The target is the probable chemoreceptor glutamine deamidase CheD from Planctomycetia.

Target sequence: MTTPRPAESARFHAAALGIGEIGVGRDQGQLRTFVGSCVGLALYDRRIRIAGLAHIMLPDSQGAGTPAGKYVDTAIPEMLRLLTALAGGATLRLSAKMAGGARMFATQAGIPIGDQNVRAIEQALGLLGIPVLARECGGSRGRRLSFDIATTELTIESLGLPPTTV

Starting binder sequence: MKLRFRVNFEYMADDFEFEFDMHGIYDADTDELTNVHFDGDEEHTASDEKFEDFLKDAGDMVKDIAKYYLKKALQ

Co-folded model of the target and the binder:
């Protein structure tokens, strides 16, 4: 067991998206999550200030598919559906920012699941023509993520490191 | 059909946070985690209600990831 850390991390306990959850919003507000080997994926349109954030855990649904946000192959289509509905007929021109995919799960075989998640997301976005404008993936530490809908900035914080904004 | 795992967790709540490693074996035949032990602060107890809830969620996550690895190995 680790020793409890100081309460400073409590500043990041605003309502955060859990595994498989997708949040969307328009104009202003922040979307938040915490990821280890999972990936936080933001899809956004800067011009009309529409954005979504997903907390994705596994690279593919392997037939399960629910909740849609849990798997790369189902989460991205669901995000597109939600953002299209929020746009109300406006044409979406999406960009992406992503963070997570840390190597925090180890087993005797296989490519680390965090790496697999990142690869799957990049492949899916590539097929959709959605550019990834920032990525902070890999490593060995968990990350708190906050995406600001108005500014399209993604703020990333890991324990013991200063926050970065991309 | 067993998978040995080690996973690092960062547990964060409104008024405290800590990190630990969880070790164990996933048994696909029984869908159970066995030989589970933790590396970390020995003063922490399993009777903490928030921590017990966290461990249930963590166990479910480990099973999902382990199943994913085992299904890929069988393809």
């Amino acid at each position: 067991m680790t020793t409890p850390r100081p309460a400073e991390s409590a500043r990041f306990h605003a309502a955060a998206l859990g595994i498989g959850e997708i949040g969307v919003g328009r104009d202003q507000g922040q979307l938040r999550t915490f990821v280890g080997s999972c990936v936080g994926l933001a899809l956004y349109d800067r011009r009309i200030r529409i954005a979504g954030l997903a907390h994705i855990m596994l690279p593919d649904s392997q037939g399960a598919g629910t909740p849609a946000g849990k798997y790369v192959d189902t989460a991205i289509p669901e995000m597109l559906r939600l953002l299209t509905a929020l746009a109300g007929g406006a044409t979406l021109r999406l960009s992406a920012k992503m963070a997570g995919g840390a190597r925090m799960f180890a087993t005797q075989a296989g490519i680390p699941i965090g790496d697999q998640n990142v690869r799957a997301i990049e492949q899916a976005l590539g097929l959709l023509g959605i550019p990834v404008l920032a990525r902070e993936c890999g490593g060995s530490r968990g990350r708190r993520l906050s995406f600001d809908i108005a500014t399209t900035e993604l703020t990333i914080e890991s324990l013991g490191l200063p926050p970065t904004t991309v | 059909m067993k998978l040995r795992f080690r996973v690092n967790f960062e547990y964060m709540a409104d008024d405290f946070e800590f990190e630990f490693d969880m070790h164990g074996i996933y048994d696909a035949d029984t869908d159970e985690l066995t030989n589970v032990h933790f590396d970390g602060d020995e003063e922490h107890t399993a009777s903490d209600e928030k921590f017990e809830d966290f461990l249930k969620d963590a166990g479910d996550m480990v099973k999902d990831i382990a199943k994913y690895y085992l299904k890929k190995a069988l393809q």

All structures and binding changes here come from computed predictions for each variant, not from measurements.

## Trial 1

V7, on the binder's first strand, rests against target F105. Y68, on its helix, lies against target L58, P59, Q62 and I113 and hydrogen-bonds to D60 and Q116. Is binding impaired by V7A and Y68W?

Result: Not at all; predicted binding is enhanced, and this becomes the working design. A7 still meets F105. W68 gives up tyrosine's hydrogen bonds but adds packing on Q116 and a backbone bond to Q62. The broader ring may cover this patch better, though either swap could be responsible.

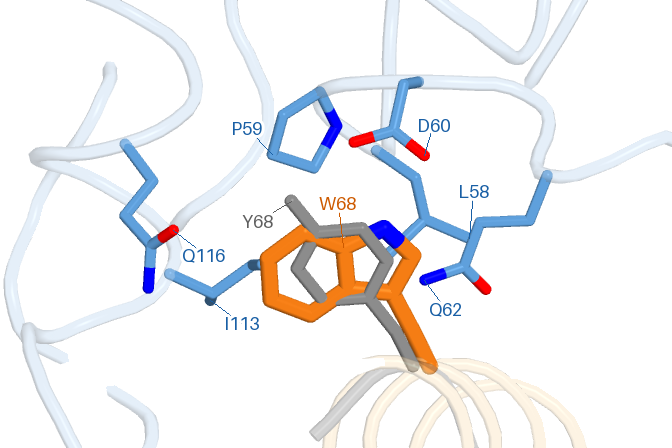
Y68W beside target L58, P59, D60, Q62, I113 and Q116, with the old side chain gray, the new one orange and target residues blue. Only one of the repeated predictions is pictured each time, with dashes for its possible hydrogen bonds; the text follows the consensus of the predictions, so the two can differ.

## Trial 2

Binder N8 pairs its backbone with target M104, second-strand E17 touches target L159, and helix residue K72 grazes target Q62. What happens to binding with N8H, E17Y and K72G?

Result: Predicted binding deteriorates, so the working design stands. H8 and Y17 keep their partners, but G72 loses contact, and W68 loses its Q116 packing and Q62 bond. Flexible glycine may loosen the helix end.

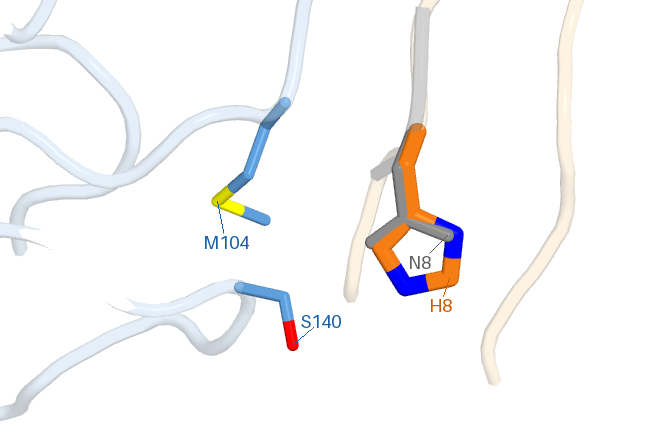
N8H near target M104 and S140.

## Trial 3

The binder's first-strand E10 touches target M104 and L159 and hydrogen-bonds to the G142 backbone. Binder E17 meets target L159, I65 nestles against target M57, F105 and I113, and K71 touches target Q62. Could you say whether E10K, E17D, I65L and K71E are favorable together?

Result: No, they are predicted to be strongly unfavorable and are dropped. No reliable binding arrangement emerges, so contacts cannot explain why. Placing lysine near positively charged target R141 is one suspect.

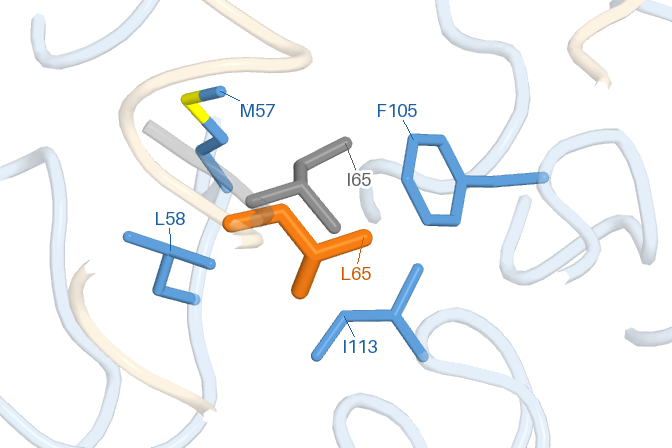
I65L, laid onto the earlier design's pose, with target M57, L58, F105 and I113.

## Trial 4

Binder F5 touches target F105. On the helix, M61 meets target I19 and M57, W68 covers the target's L58 to I113 patch, and K72 brushes target Q62. How would you describe the impact of F5W, M61Q, W68F and K72F?

Result: Strongly negative in the prediction; the working design stays. The binder cannot be placed with confidence. A smaller ring at 68 or crowding at 5 might contribute, but no swap is isolated.

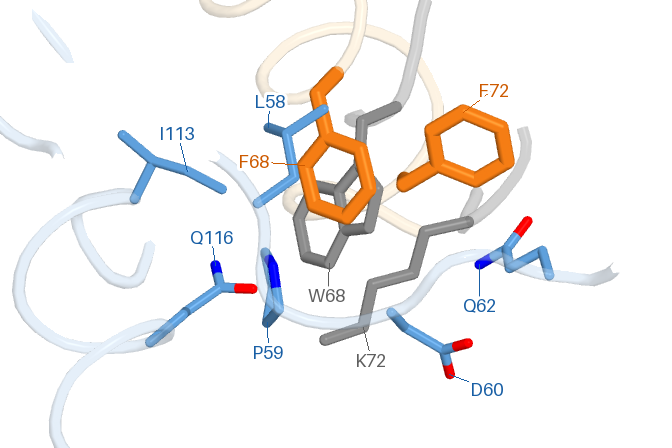
W68F and K72F with target L58, P59, D60, Q62, I113 and Q116.

## Trial 5

Binder L3 and A7 rest on target T107 and F105 respectively, while K71 and, faintly, terminal Q75 touch target Q62. Do L3G, A7L, K71R and Q75E make the binder bind better?

Result: No, it is predicted to bind far worse, and none is kept. G3 loses contact, L7 only grazes target A109, and R71 and E75 skim Q62. The strand slips, with binder E10 replacing R6 opposite target A106. Leucine may be too bulky at 7 for the original alignment.

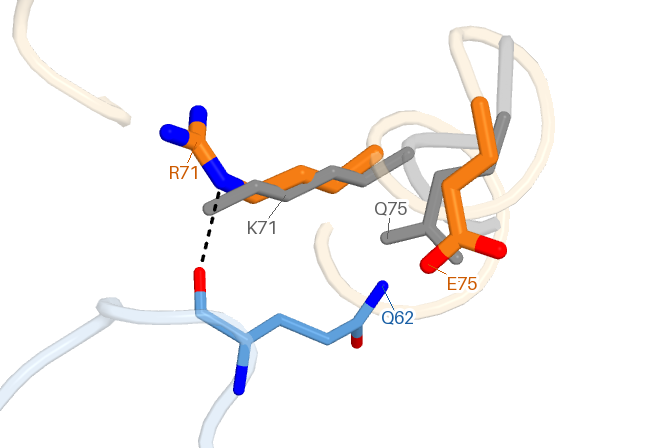
K71R and Q75E near target Q62.

## Trial 6

Binder K2, at the strand's start, just reaches target Q108, and helix residue A66 just reaches target F105. How do K2R and A66R change binding?

Result: They erode predicted binding and are discarded. Neither arginine holds a steady contact. Binder residues 11 and 12 gain packing, but 3 to 5 let go of target T107 and F105. A long side chain at 66 may displace that end of the strand.

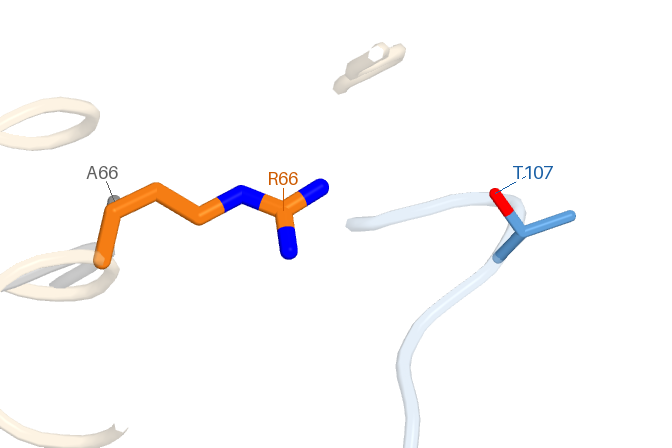
A66R near target T107.

## Trial 7

Binder R6 pairs its backbone with target A106. On the helix, L55 has no steady partner, M61 touches target I19 and M57, and A66 grazes target F105. Is binding impaired by R6N, L55I, M61Q and A66S?

Result: No, modelled binding is enhanced, and all four join the working design. Their contacts are unchanged and do not explain the gain. M61Q was also in trial 4, so a group's outcome need not apply to each member.

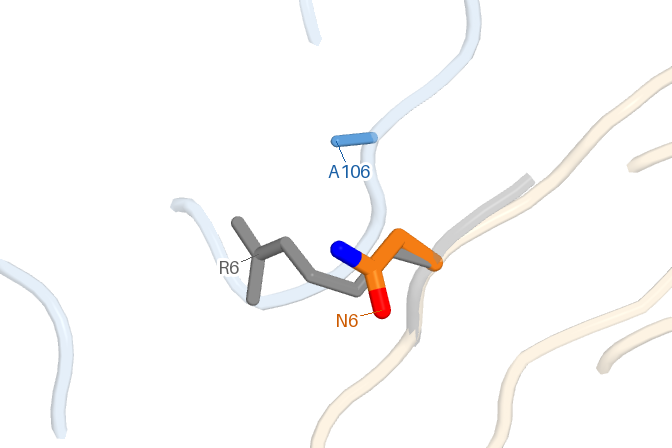
R6N beside target A106.

## Trial 8

Binder E10 now touches target F34 and M104, forms a salt bridge with R141 and bonds to the G142 backbone. Binder K72 skims target Q62 and Q116. What happens with E10D and K72Y?

Result: Predicted binding deteriorates sharply; neither swap stays. D10 keeps only the G142 bond, probably because aspartate is too short to bridge to R141. Y72 engages target D60 and Q62, apparently at the expense of W68, which loses both.

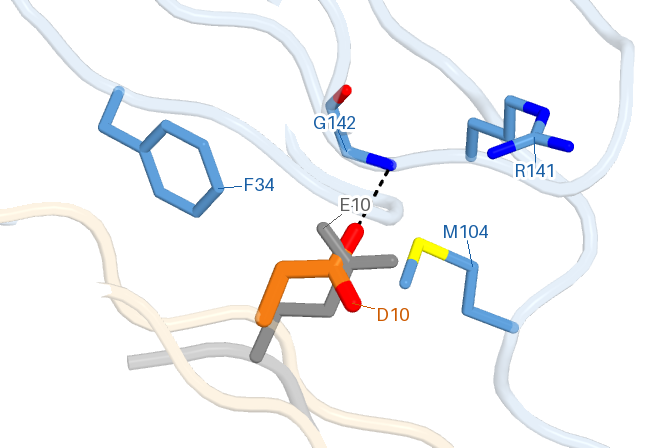
E10D with target F34, M104, R141 and G142.

## Trial 9

Binder R4 bonds through its backbone to target T107, Y11 has no steady partner, and S66 brushes target F105. W68 spans target L58, P59, Q62, I113 and Q116. Are R4Y, Y11V, S66Y and W68N favorable?

Result: No, the prediction is highly unfavorable, and the working design is unchanged. There is no dependable placement to inspect. Removing the large ring at 68 and adding bulk at 66 are both plausible causes.

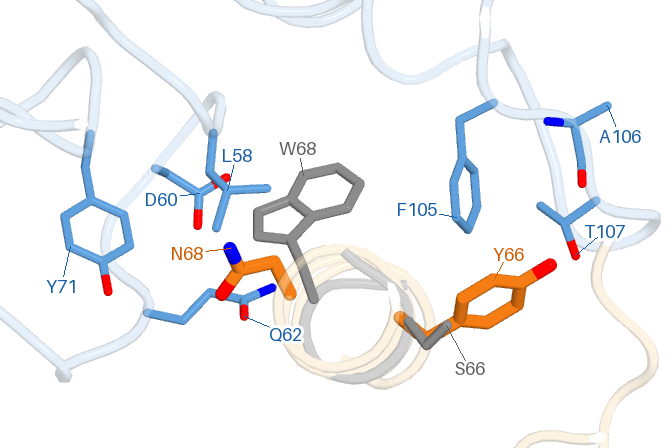
W68N and S66Y, laid onto the earlier design's pose, with target L58, D60, Q62, Y71, F105, A106 and T107.

## Trial 10

Binder L3 leans on target T107, and K72 lightly touches target Q62 and Q116. What is the impact of L3F and K72L?

Result: Very negative, according to the prediction, so both are dropped. F3 hardly reaches T107, while L72 keeps the same faint contacts. A rigid ring may fit poorly at 3, but such small contact changes do not account for so large a loss.

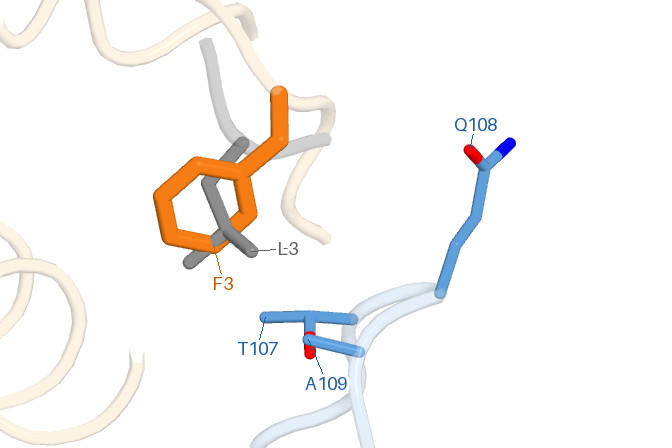
L3F near target T107, Q108 and A109.

## Trial 11

Binder E10 bridges to target R141, and I65 sits against target M57, F105 and I113. Helix residues K50 and D57 have no steady partners. Do E10D, K50Q, D57Y and I65K improve binding?

Result: No, computed binding is much worse; the working design stays. Q50 grazes target F12, Y57 packs against target F12 and I19, and K65 bonds to target S37. However, D10 again lacks the salt bridge, and K65 brings charge into a hydrophobic patch, both probably costly.

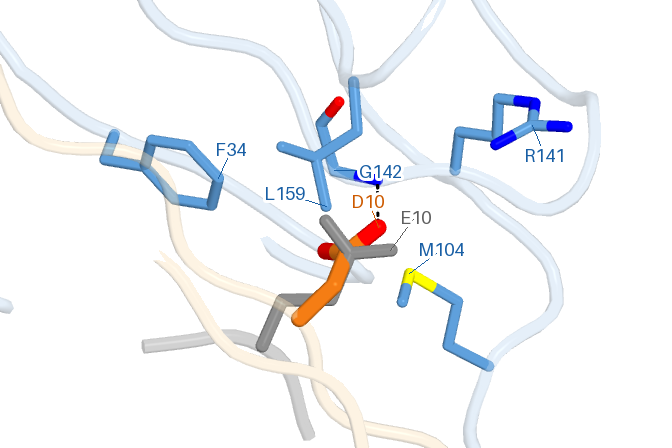
E10D with target F34, M104, R141, G142 and L159.

## Trial 12

Binder R4 makes a backbone bond to target T107, and E10 holds target R141 and G142. How do R4S and E10L change binding?

Result: They erode it in the model and are not kept. S4 preserves the backbone bond. L10 packs against target F34 and L159 but cannot form glutamate's polar links, the likelier source of the loss.

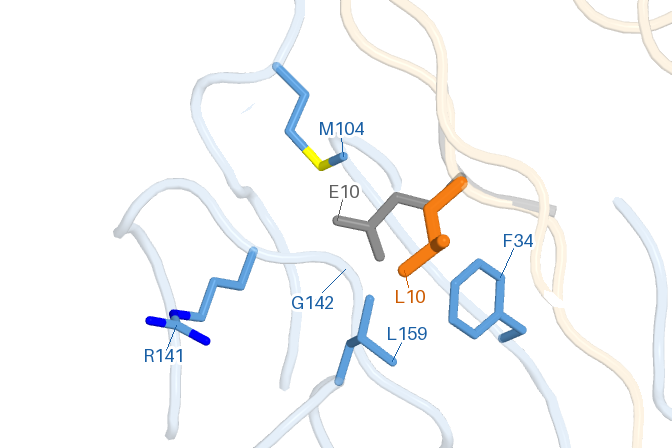
E10L with target F34, M104, R141, G142 and L159.

## Trial 13

Binder N6 pairs with target A106 and K71 touches target Q62, while strand residues Y11 and F16 make no steady target contact. Is binding impaired by N6A, Y11I, F16H and K71R?

Result: Yes, it is predicted to be severely impaired, and the swaps are discarded. R71 gains a hydrogen bond to Q62, but the binder shifts, A6 loses its pairing and W68 loses its Q62 bond. I11 and H16 remain out of contact and might act through the binder's own fold.

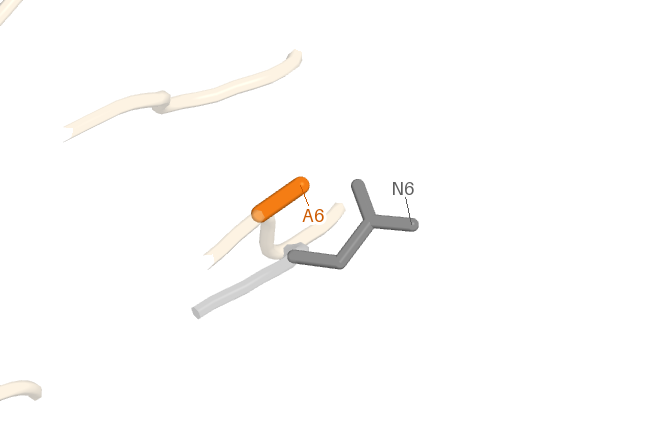
N6A, with the old binder laid onto the new pose and no target residue close enough to draw.

## Trial 14

Binder Y11 has no steady partner, E17 touches target L159, and helix residue V62 rests on target F105. What happens with Y11E, E17Y and V62A?

Result: Predicted binding improves, giving a new working design. E11 packs against target F34, Y17 adds a hydrogen bond to target R141, and A62 only brushes F105. Binder M12 gains target E157 and S158. A closer fit around this end of the strand may help, though E17Y also appeared in trial 2's loss.

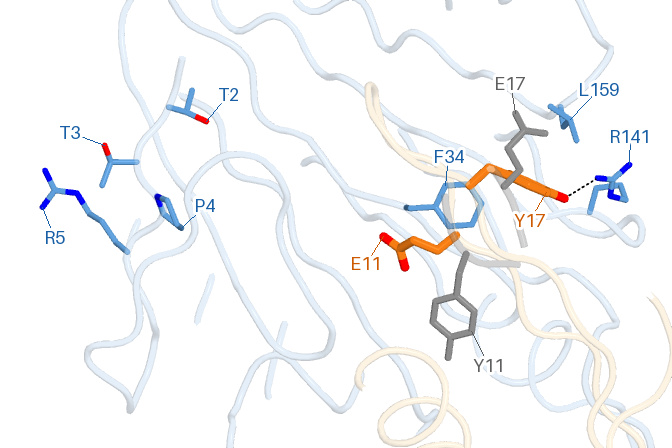
E17Y and Y11E with target T2, T3, P4, R5, F34, R141 and L159.

## Trial 15

Binder N6 pairs with target A106, while loop residue E43 has no steady target contact. Would you call N6A and E43G favorable?

Result: They are predicted to be roughly neutral, so the working design stands. G43 remains out of contact and A6 keeps the pairing, which uses only backbone atoms. N6A alone therefore seems unlikely to explain trial 13.

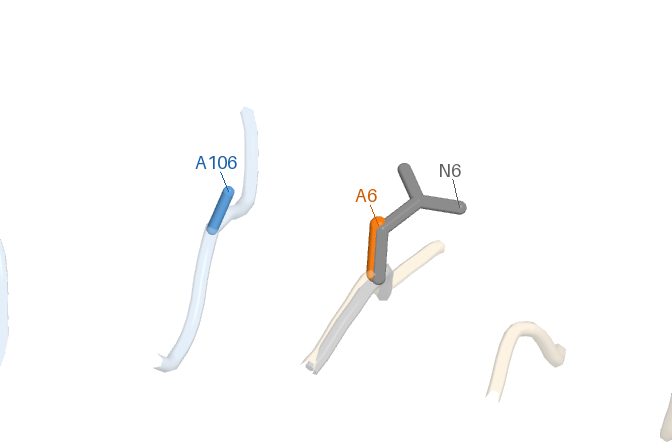
N6A beside target A106.

## Trial 16

Binder F5 and A7 touch target F105, N6 pairs with target A106, and E10 bridges to target R141. How would you describe the impact of F5L, N6R, A7V and E10R?

Result: Heavily negative in the model; none is carried forward. L5, R6 and V7 keep their partners, but R10 puts a positive charge beside R141. Turning attraction into repulsion is the likeliest cause.

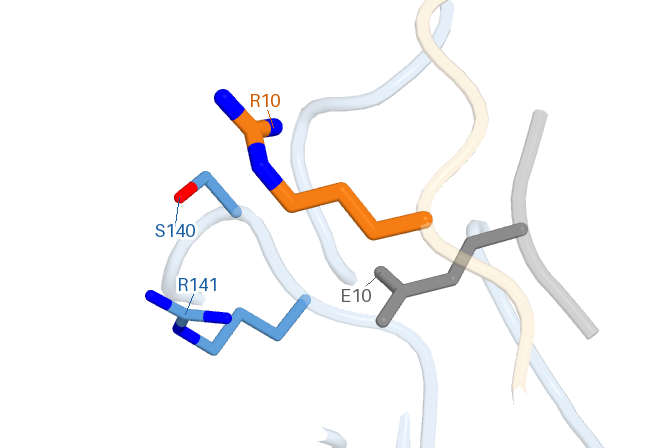
E10R near target S140 and R141, with the old binder laid onto the new pose.

## Trial 17

Binder A7 meets target F105, Q61 meets target I19 and M57, and I65 meets target M57, F105 and I113. Do A7G, Q61L and I65V make binding better?

Result: No, predicted binding is worse, and the working design remains. G7 only skims target M104 and F105, L61 trades I19 for F105, and V65 loses M57. The smaller side chains at 7 and 65 may underfill the interface.

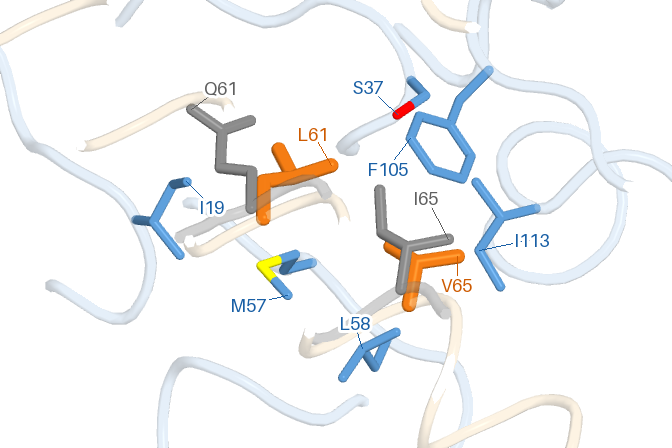
I65V and Q61L with target I19, S37, M57, L58, F105 and I113.

## Trial 18

Binder N6 pairs with target A106, while second-strand H23 and loop residue H44 have no steady target partners. How do N6A, H23S and H44G change binding?

Result: They leave predicted binding about as it is and are not adopted. A6 again preserves the pairing, and S23 and G44 stay out of contact, suggesting these side chains matter little here.

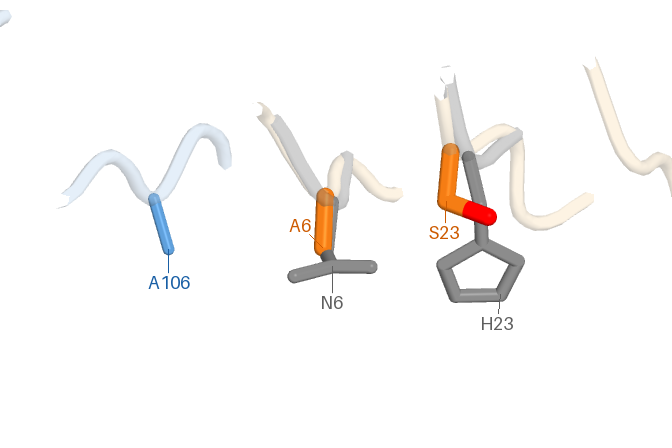
N6A and H23S, with target A106.

## The best design and what the target favors

The best design comes from trial 14 and is predicted to bind far better than the start, with a confidently modelled interface. It carries R6N, V7A, Y11E, E17Y, L55I, M61Q, V62A, A66S and Y68W.

Final binder sequence: MKLRFNANFEEMADDFYFEFDMHGIYDADTDELTNVHFDGDEEHTASDEKFEDFIKDAGDQAKDISKWYLKKALQ

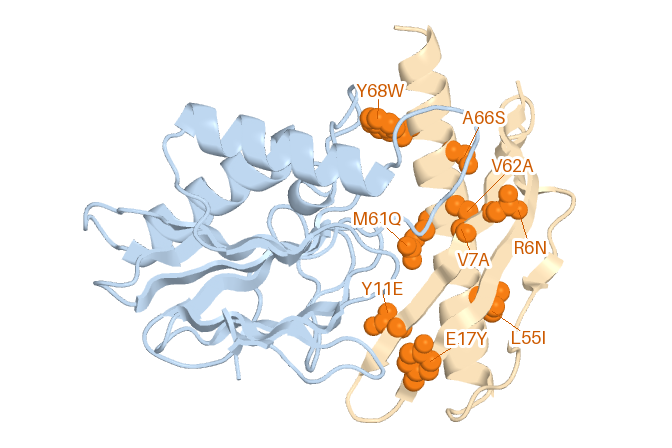
The final complex, with the target pale blue, the binder pale orange and side chains that differ from the start as orange spheres.

The predictions favor a binder strand whose positions 4, 6 and 8 make backbone bonds along target M104 to T107, with L3 against T107 and F5 and a small A7 against F105. Position 6 accepts several side chains. Glutamate at 10 has the charge and reach for target R141, and every variant replacing it fares worse. Nearby, binder E11 and M12 cover target F34, D14 bridges to target R144, and Y17 meets target R141 and L159.

On the helix, the predictions favor hydrophobic isoleucine at 65 against target M57, F105 and I113, and a large aromatic at 68 over target L58, P59 and I113. Binder Y69, against target F105 and I113, and D64, bridging to target K70, remain untested. Keep 66 small and retain the lysines at 71 and 72. Avoid positive charge at 10, charge at 65, bulk at 7 and glycine at contact positions, remembering that all these inferences come from swaps made in groups.